The target, xanthine-guanine phosphoribosyltransferase from Helicobacter, has this sequence: MRLYYGYNEFRQDVVDLAKMVEANFKPQAIVSILRGGMTLAHFLGLYWDMKEVYAINASSYSTDRKQGELHIENIPQLKPAHKEILVVDEIVDSGRSFLGVMEILKQRYPDAHFKSAVLFAHKGAHFQADYTLKEATSWIDFFWEVDTQGDYIA

The starting design is a 70-residue minibinder: DDDDDYFIILIRKQGDSARVIDIPLAEALALVEETGDVTEVESENGDIRITIVPVSEGDEPYTLIIVKKN

In silico complex, binder last:
């Protein structure tokens, strides 16, 4: 079963997630795991009037040495003065991307404090984000992924 | 607790990028035993992070993360 996740639900969820984070953490920058986290990071940045929104790539293409190997690229150049960093994605399924990204960022910026946030977590995910808004029990069609794909067949 | 209550990832840095690989526990333990000096072992919330400096010149340090499943 597939569930559609539309803009109207998303815009309220951004506010709810932001308030959940604010309760005990004050981000000075956001790092989005691309591509999935891009929309959430953009809206959180706007909500907090925060210009420090960065991105990092994590992809698991069939690649160089082993099929399914995760590649993390484009580690962002964060400002030394910013110590409280929120790492975001739209959903966590296995947690490989978050574990890899969080570890690499911690190693690159050992004086910074990183926390993680997602809209959805699958039941049984290995990685527990610091902030999870909802549980996913099925496949989710996010509006930003599906709304431009229409049913056209050329 | 069952042995499959954990998953292990290996992180290797390559310049401005990194690779993350799932590996079996037996392979992770073999890496700890057979390669260079272990320079750091940290425990955080039940997760164990091990930094290994390979004995081979030119190889960068790599990290094993052992994560307990919930």
């Amino acid at each position: 079963m597939r569930l559609y996740y539309g803009y109207n639900e998303f815009r309220q969820d951004v506010v709810d997630l932001a308030k959940m984070v604010e309760a005990n953490f004050k981000p000075q920058a956001i790092v989005s795991i691309l591509r999935g986290g891009m929309t959430l990071a953009h809206f959180l940045g706007l909500y907090w009037d925060m210009k420090e929104v960065y991105a990092i790539n994590a992809s698991s293409y069939s690649t160089d040495r082993k099929q399914g190997e995760l590649h993390i690229e484009n580690i962002p150049q964060l400002k030394p003065a910013h110590k409280e960093i929120l790492v975001v994605d739209e959903i966590v399924d296995s947690g490989r991307s978050f574990l890899g990204v969080m570890e690499i960022l911690k190693q690159r910026y050992p004086d910074a404090h990183f926390k993680s946030a997602v809209l959805f977590a699958h039941k049984g995910a290995h990685f527990q984000a610091d902030y999870t808004l909802k549980e996913a029990t099925s496949w989710i069609d996010f509006f930003w992924e599906v709304d431009t794909q229409g049913d056209y067949i050329a | 607790d069952d042995d499959d209550d954990y998953f292990i990832i290996l992180i290797r840095k390559q310049g401005d990028s990194a690779r993350v690989i799932d590996i079996p526990l037996a392979e992770a333990l073999a890496l700890v035993e057979e390669t260079g000096d272990v320079t750091e072992v940290e425990s955080e919330n039940g997760d164990i992070r091990i930094t290994i400096v390979p004995v081979s010149e030119g190889d960068e340090p790599y990290t094993l993360i052992i994560v307990k499943k919930n």

The site on the target comprises a helix running through Arg96, Leu99, Glu103, Ile104 and Gln107, a strand from Glu69 to Glu73, and a loop from Lys123 to Asp130. The binder's second strand pairs with the target strand through backbone hydrogen bonds, while its first and fifth strands lie against the helix. Every structure and binding effect described here is a computer prediction, not a measurement.

The first design puts methionine in place of Phe7 and leucine in place of Ile9 on the binder's first strand. Both old residues touch the target's Leu99, and Phe7 also meets His126. The design scores above the start and becomes the best so far. Met7 lies against the target's Gly95, Arg96 and His126, and Leu9 stays on Leu99. These hydrophobic shapes may fit the helix better, though neither can be credited alone.

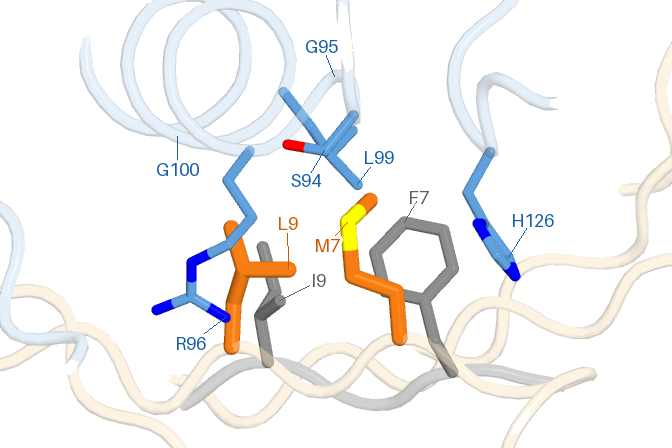
Methionine for Phe7 and leucine for Ile9 near target Arg96, Leu99 and His126, with old side chains gray, new ones orange and target residues blue. In every panel, a dashed line is a polar contact in that particular model; only those that persist from model to model count as bonds in the text.

Next come glutamate in place of Asp5, glutamate in place of Leu9 and valine in place of Lys13. On the target, the old residues make a backbone hydrogen bond with His126, a contact with Leu99 and a hydrogen bond with Gln107, respectively. This design ranks far worse, and no reliable complex emerges. Burying a charge against Leu99 is a plausible cause, but valine also cannot make the lysine's hydrogen bond.

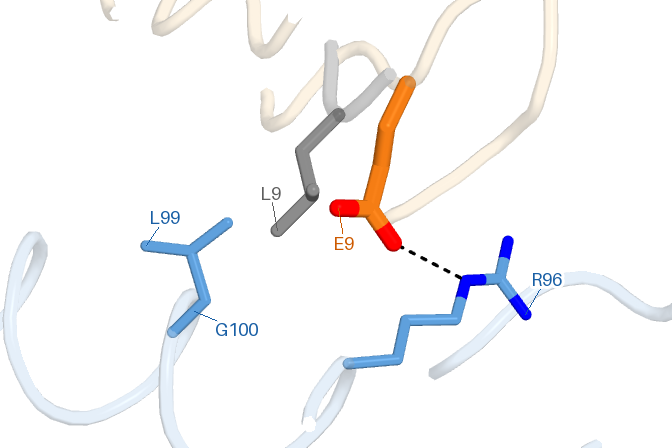
Glutamate in place of Leu9, beside target Arg96, Leu99 and Gly100.

Another design has tyrosine in place of Ile8, which makes no lasting target contact, and glutamine in place of Ala18, which pairs with the backbone of target Ile72 and touches Ile104. It scores far below the best design so far, and its placement is uncertain. Glutamine may crowd the junction of the target's strand and helix, or tyrosine may disturb the binder's fold.

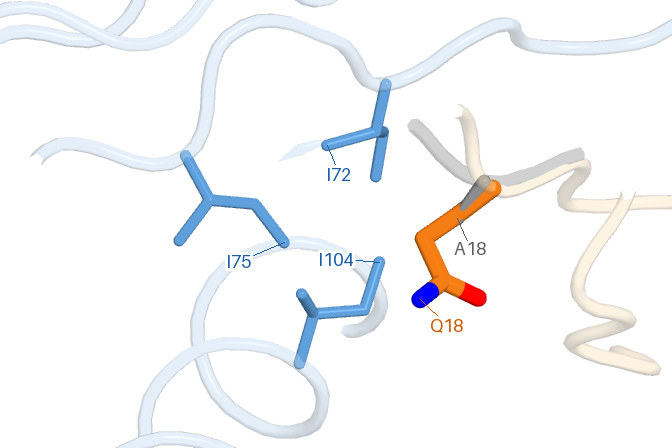
Glutamine in place of Ala18, with target Ile72, Ile75 and Ile104.

Tyrosine in place of Leu9 is then combined with threonine in place of both Asn45 and Ile48. Leu9 rests on the target's Leu99, Asn45 grazes Gln128, and Ile48 lies along His126, Phe127 and Gln128. The result is expected to be a weaker binder. Tyr9 reaches the target's Arg96 as well as Leu99, but binder Met7 loses Gly95 and Arg96, and the threonines largely miss the loop. Crowding at the helix and lost loop contact could both contribute.

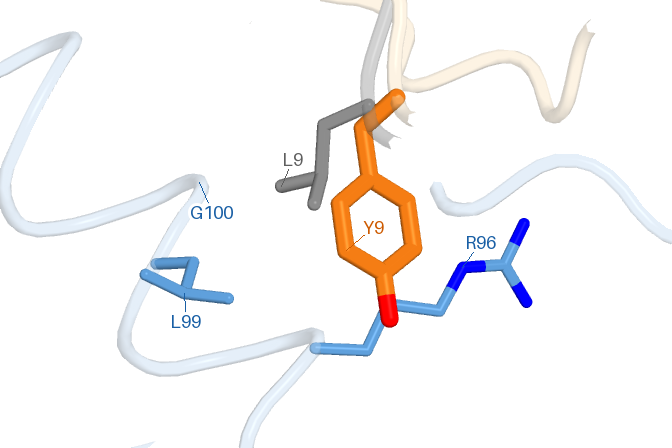
Tyrosine in place of Leu9, near target Arg96, Leu99 and Gly100.

Valine in place of Leu9 changes only that residue facing the target's Leu99. The design ranks worse. Val9 still touches Leu99, while binder Arg19 loses contact with target Glu69 and its hydrogen bond to His71. Leucine's extra reach probably fills the space against the helix more fully.

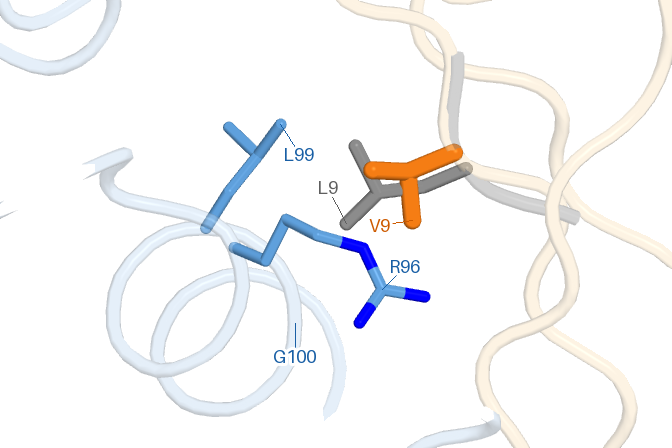
Valine in place of Leu9, alongside target Arg96, Leu99 and Gly100.

On the binder's fourth strand, histidine goes in place of Pro54, which has no regular contact with the target. This scores above the best design so far and is kept. His54 only brushes the target's Glu103 and Gln107, and binder Met7 adds a contact with Ser94. Such small changes explain little. Proline lacks the backbone NH that strands use for pairing, so removing it may steady the binder's sheet.

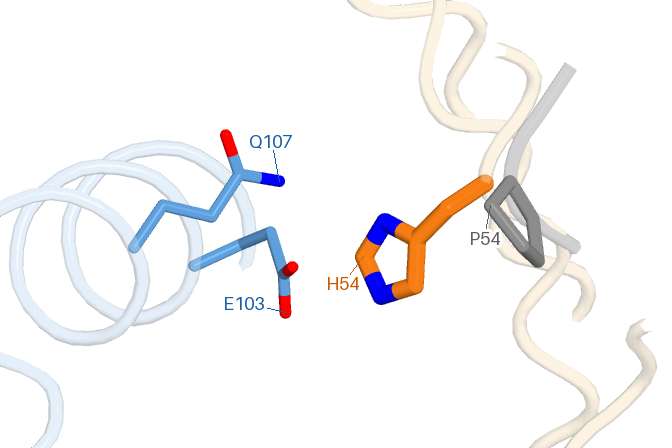
Histidine in place of Pro54, with target Glu103 and Gln107.

The next design has glutamine in place of Ala18, tyrosine in place of Arg19 and leucine in place of Val67. Ala18 sits against the target's Ile72 and Ile104, Arg19 touches His71 and forms a salt bridge with Glu69, and Val67 meets His126. It ranks far worse, without a dependable binding position. Gln18 is common to this design and an earlier one with the same fate, which casts suspicion on it, although losing the salt bridge could also matter.

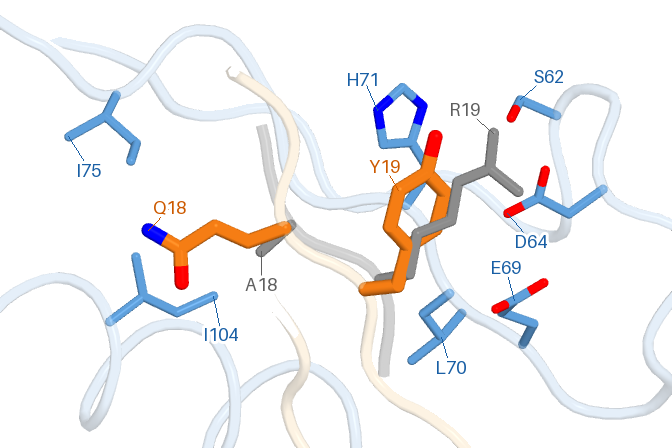
Tyrosine for Arg19 and glutamine for Ala18, near target Glu69, His71 and Ile104.

Isoleucine in place of Thr63 alters a fifth-strand residue that touches the target's Glu103 and hydrogen-bonds to Gln107. A weaker binder is expected. Ile63 touches both residues but has no hydroxyl for the bond, and binder Ile11 and Lys13 lose contact with Glu103 and Ile104, respectively. This polar part of the helix seems to prefer a small polar partner.

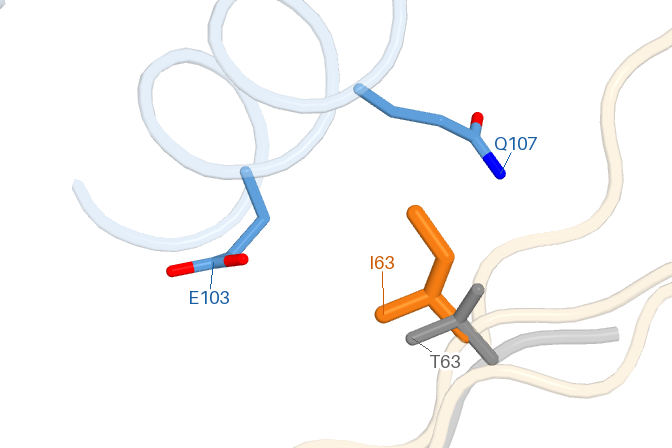
Isoleucine in place of Thr63, beside target Glu103 and Gln107.

Alanine in place of Leu9 comes with lysine in place of Pro24 and threonine in place of Ile52. Leu9 now covers the target's Arg96 and Leu99, Pro24 has no stable contact, and Ile52 skims Glu103. The combination scores below the best design so far. Ala9 hardly reaches Leu99, and the other new residues make no lasting contact. As with valine, a shorter side chain at position 9 probably leaves space unfilled.

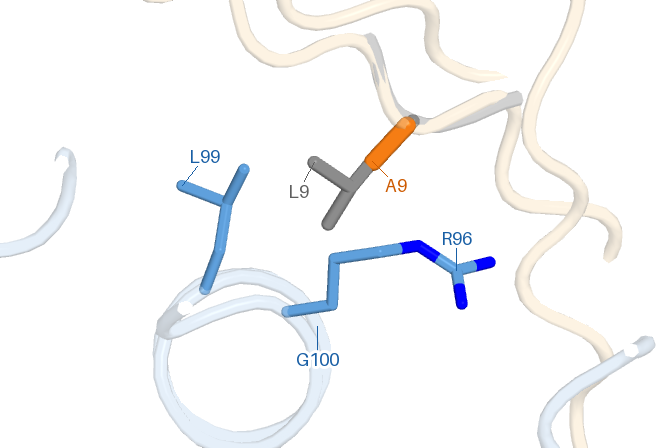
Alanine in place of Leu9, with target Arg96, Leu99 and Gly100.

Glycine in place of Ile48 removes a side chain that, in the best design so far, only grazes the target's His126. The design ranks worse. Gly48 makes no steady contact, and binder Asp4 loses a backbone hydrogen bond to His126. Isoleucine may support the loop more than its light contact suggests, and glycine's flexibility could also loosen the binder's strand.

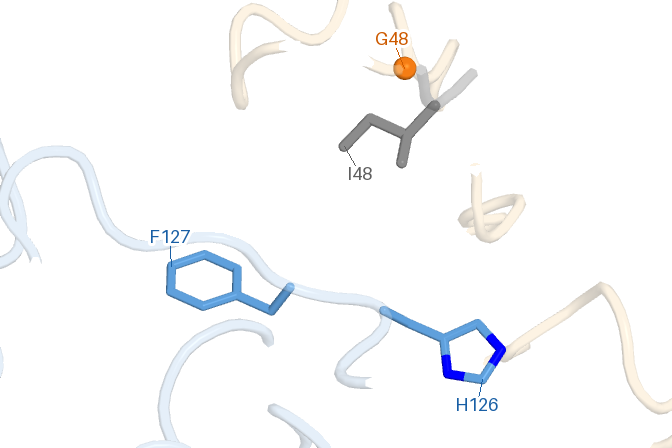
Glycine in place of Ile48, near target His126 and Phe127.

Glutamate in place of Asp22 lengthens a second-strand residue that lightly touches the target's Gln67 and Arg96. This is expected to be a stronger binder and is carried forward. Glu22 itself has no persistent target contact. Elsewhere, binder Asn45 gains a hydrogen bond to the backbone of Gln128 and Ile48 reaches Phe127, while Met7 leaves Gly95 and Arg96. The benefit may be indirect, through a shift toward the target's loop.

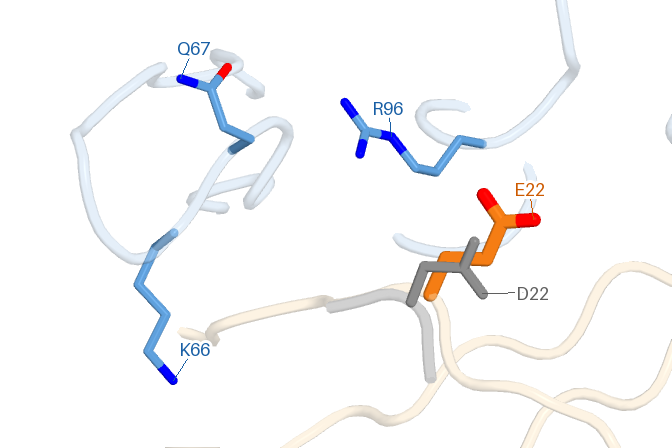
Glutamate in place of Asp22, with target Lys66, Gln67 and Arg96.

Aspartate in place of Asn45 and serine in place of Ile48 change the residues now holding the target's Gln128, His126 and Phe127. The pair ranks worse. Asp45 loses the hydrogen bond and scarcely touches Gln128, while Ser48 exchanges hydrophobic contact for a hydrogen bond to the backbone of His126. That bond apparently does not make up for the losses, and a negative charge may sit poorly near target Asp130.

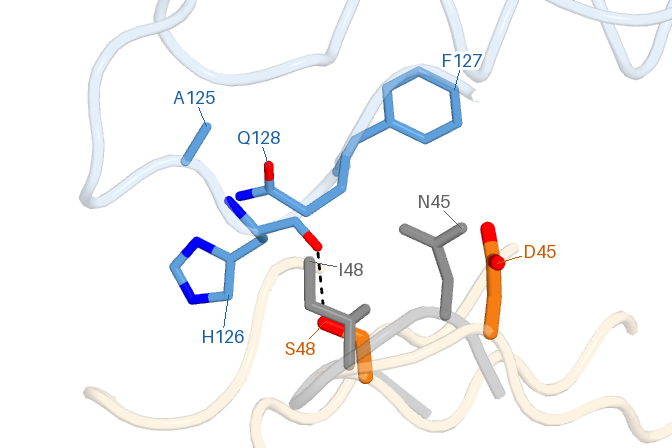
Serine for Ile48 and aspartate for Asn45, along target Ala125 to Gln128.

Back on the first strand, arginine goes in place of Ile11, which nestles against the target's Glu103 and Ile104. The design scores far below the best so far. Arg11 keeps Ile104 and hydrogen-bonds to Gln107, but binder Lys13 loses both of those residues and Ala18 loses Ile104. The long, charged side chain appears to displace its neighbors from a largely hydrophobic cluster, and it forms no salt bridge with Glu103 in return.

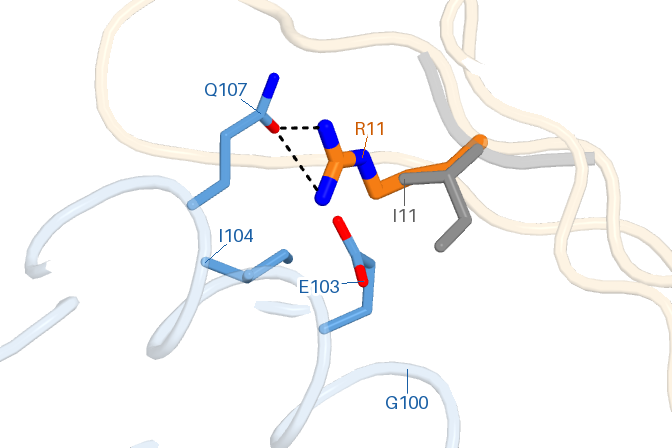
Arginine in place of Ile11, among target Gly100, Glu103, Ile104 and Gln107.

Lysine in place of Asn45, leucine in place of Ile48 and arginine in place of Pro61 arrive together. Asn45 bonds to the target's Gln128 backbone, Ile48 touches His126 and Phe127, and Pro61 has no steady partner. The design ranks better and becomes the best so far. Lys45 lies against Gln128 and forms a salt bridge with target Asp130, Leu48 preserves the ring contacts, and Arg61 stays clear. The charge pairing is a likely contributor, though it is not tested alone.

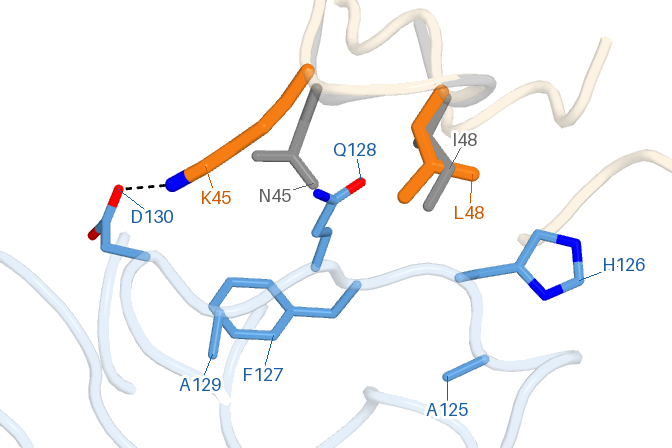
Leucine for Ile48 and lysine for Asn45, along target Ala125 to Asp130.

A further design puts leucine in place of Ala18, arginine in place of Lys45 and alanine in place of Gly46. Ala18 meets the target's Ile72 and Ile104, Lys45 holds Gln128 and Asp130, and Gly46 brushes Gln128. It is expected to be a much weaker binder. Leu18 retains alanine's contacts, but binder Lys13 loses Ile104 and Gln107. Arg45 keeps the salt bridge without its former close packing, and Ala46 still only brushes Gln128. Crowding at position 18 would fit the glutamine designs too, though all carry other substitutions.

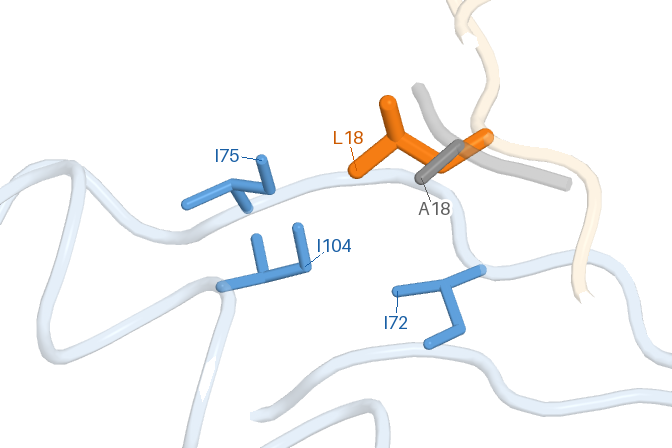
Leucine in place of Ala18, beside target Ile72, Ile75 and Ile104.

Alanine in place of Leu48 shortens the side chain lying on the target's His126 and Phe127. This ranks worse. Ala48 barely reaches His126, and binder Lys45 slips off Gln128. Together with the glycine, serine and threonine designs, this suggests that the loop needs a sizable hydrophobic partner.

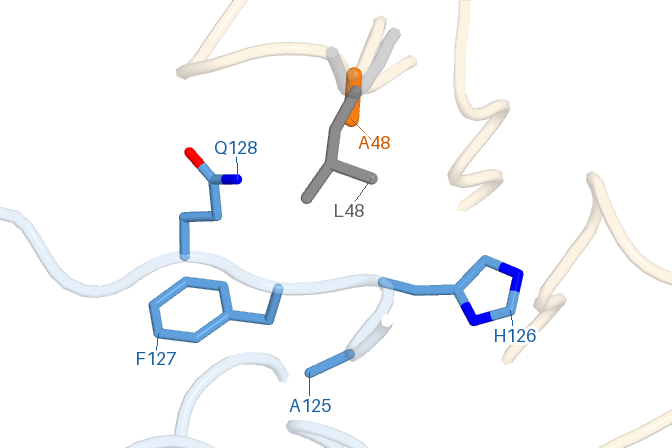
Alanine in place of Leu48, with target Ala125 to Gln128.

Threonine in place of Glu42, asparagine in place of Asp47 and arginine in place of Ser56 involve only one residue that touches the target, Asp47, which skims Gln128. The design scores about level with the best so far and is not kept. Asn47 makes the same light contact and the others make none, so these peripheral changes seem to matter little.

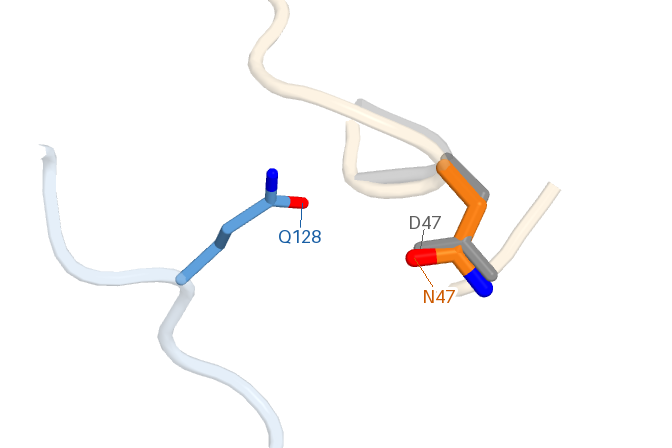
Asparagine in place of Asp47, next to target Gln128.

The best design overall carries Met7, Leu9, Glu22, Lys45, Leu48, His54 and Arg61. It ranks far better than the start, and its interface is predicted with confidence. Its sequence is: DDDDDYMILLIRKQGDSARVIEIPLAEALALVEETGDVTEVESEKGDLRITIVHVSEGDERYTLIIVKKN

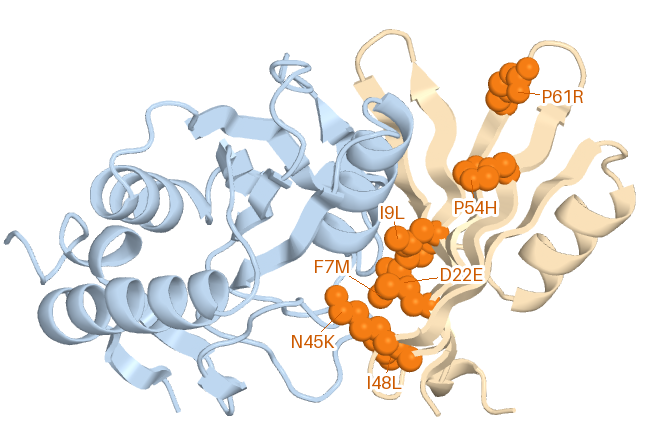
The final complex, with the target pale blue, the binder pale orange and the side chains that differ from the start as orange spheres.

For this target, the predictions favor a binder that pairs Ala18 and Val20 with the backbone of target Ile72 and Leu70, with Arg19 alongside Glu69. Against the helix they favor medium-sized hydrophobic side chains, especially leucine at binder position 9 for Leu99 and isoleucine at 11 for Ile104, accompanied by Met7, Ile65 and Val67. Binder Thr63 and Lys13 supply hydrogen bonds to target Gln107. At the loop, the preference is for leucine or isoleucine at binder position 48 against His126 and Phe127, and probably lysine at 45 for Asp130. The predictions argue against shrinking binder positions 9 or 48, putting arginine at 11 or removing the hydroxyl at 63. Less certainly, because these changes never come alone, they also discourage charge or aromatic bulk at 9 and side chains larger than alanine at 18.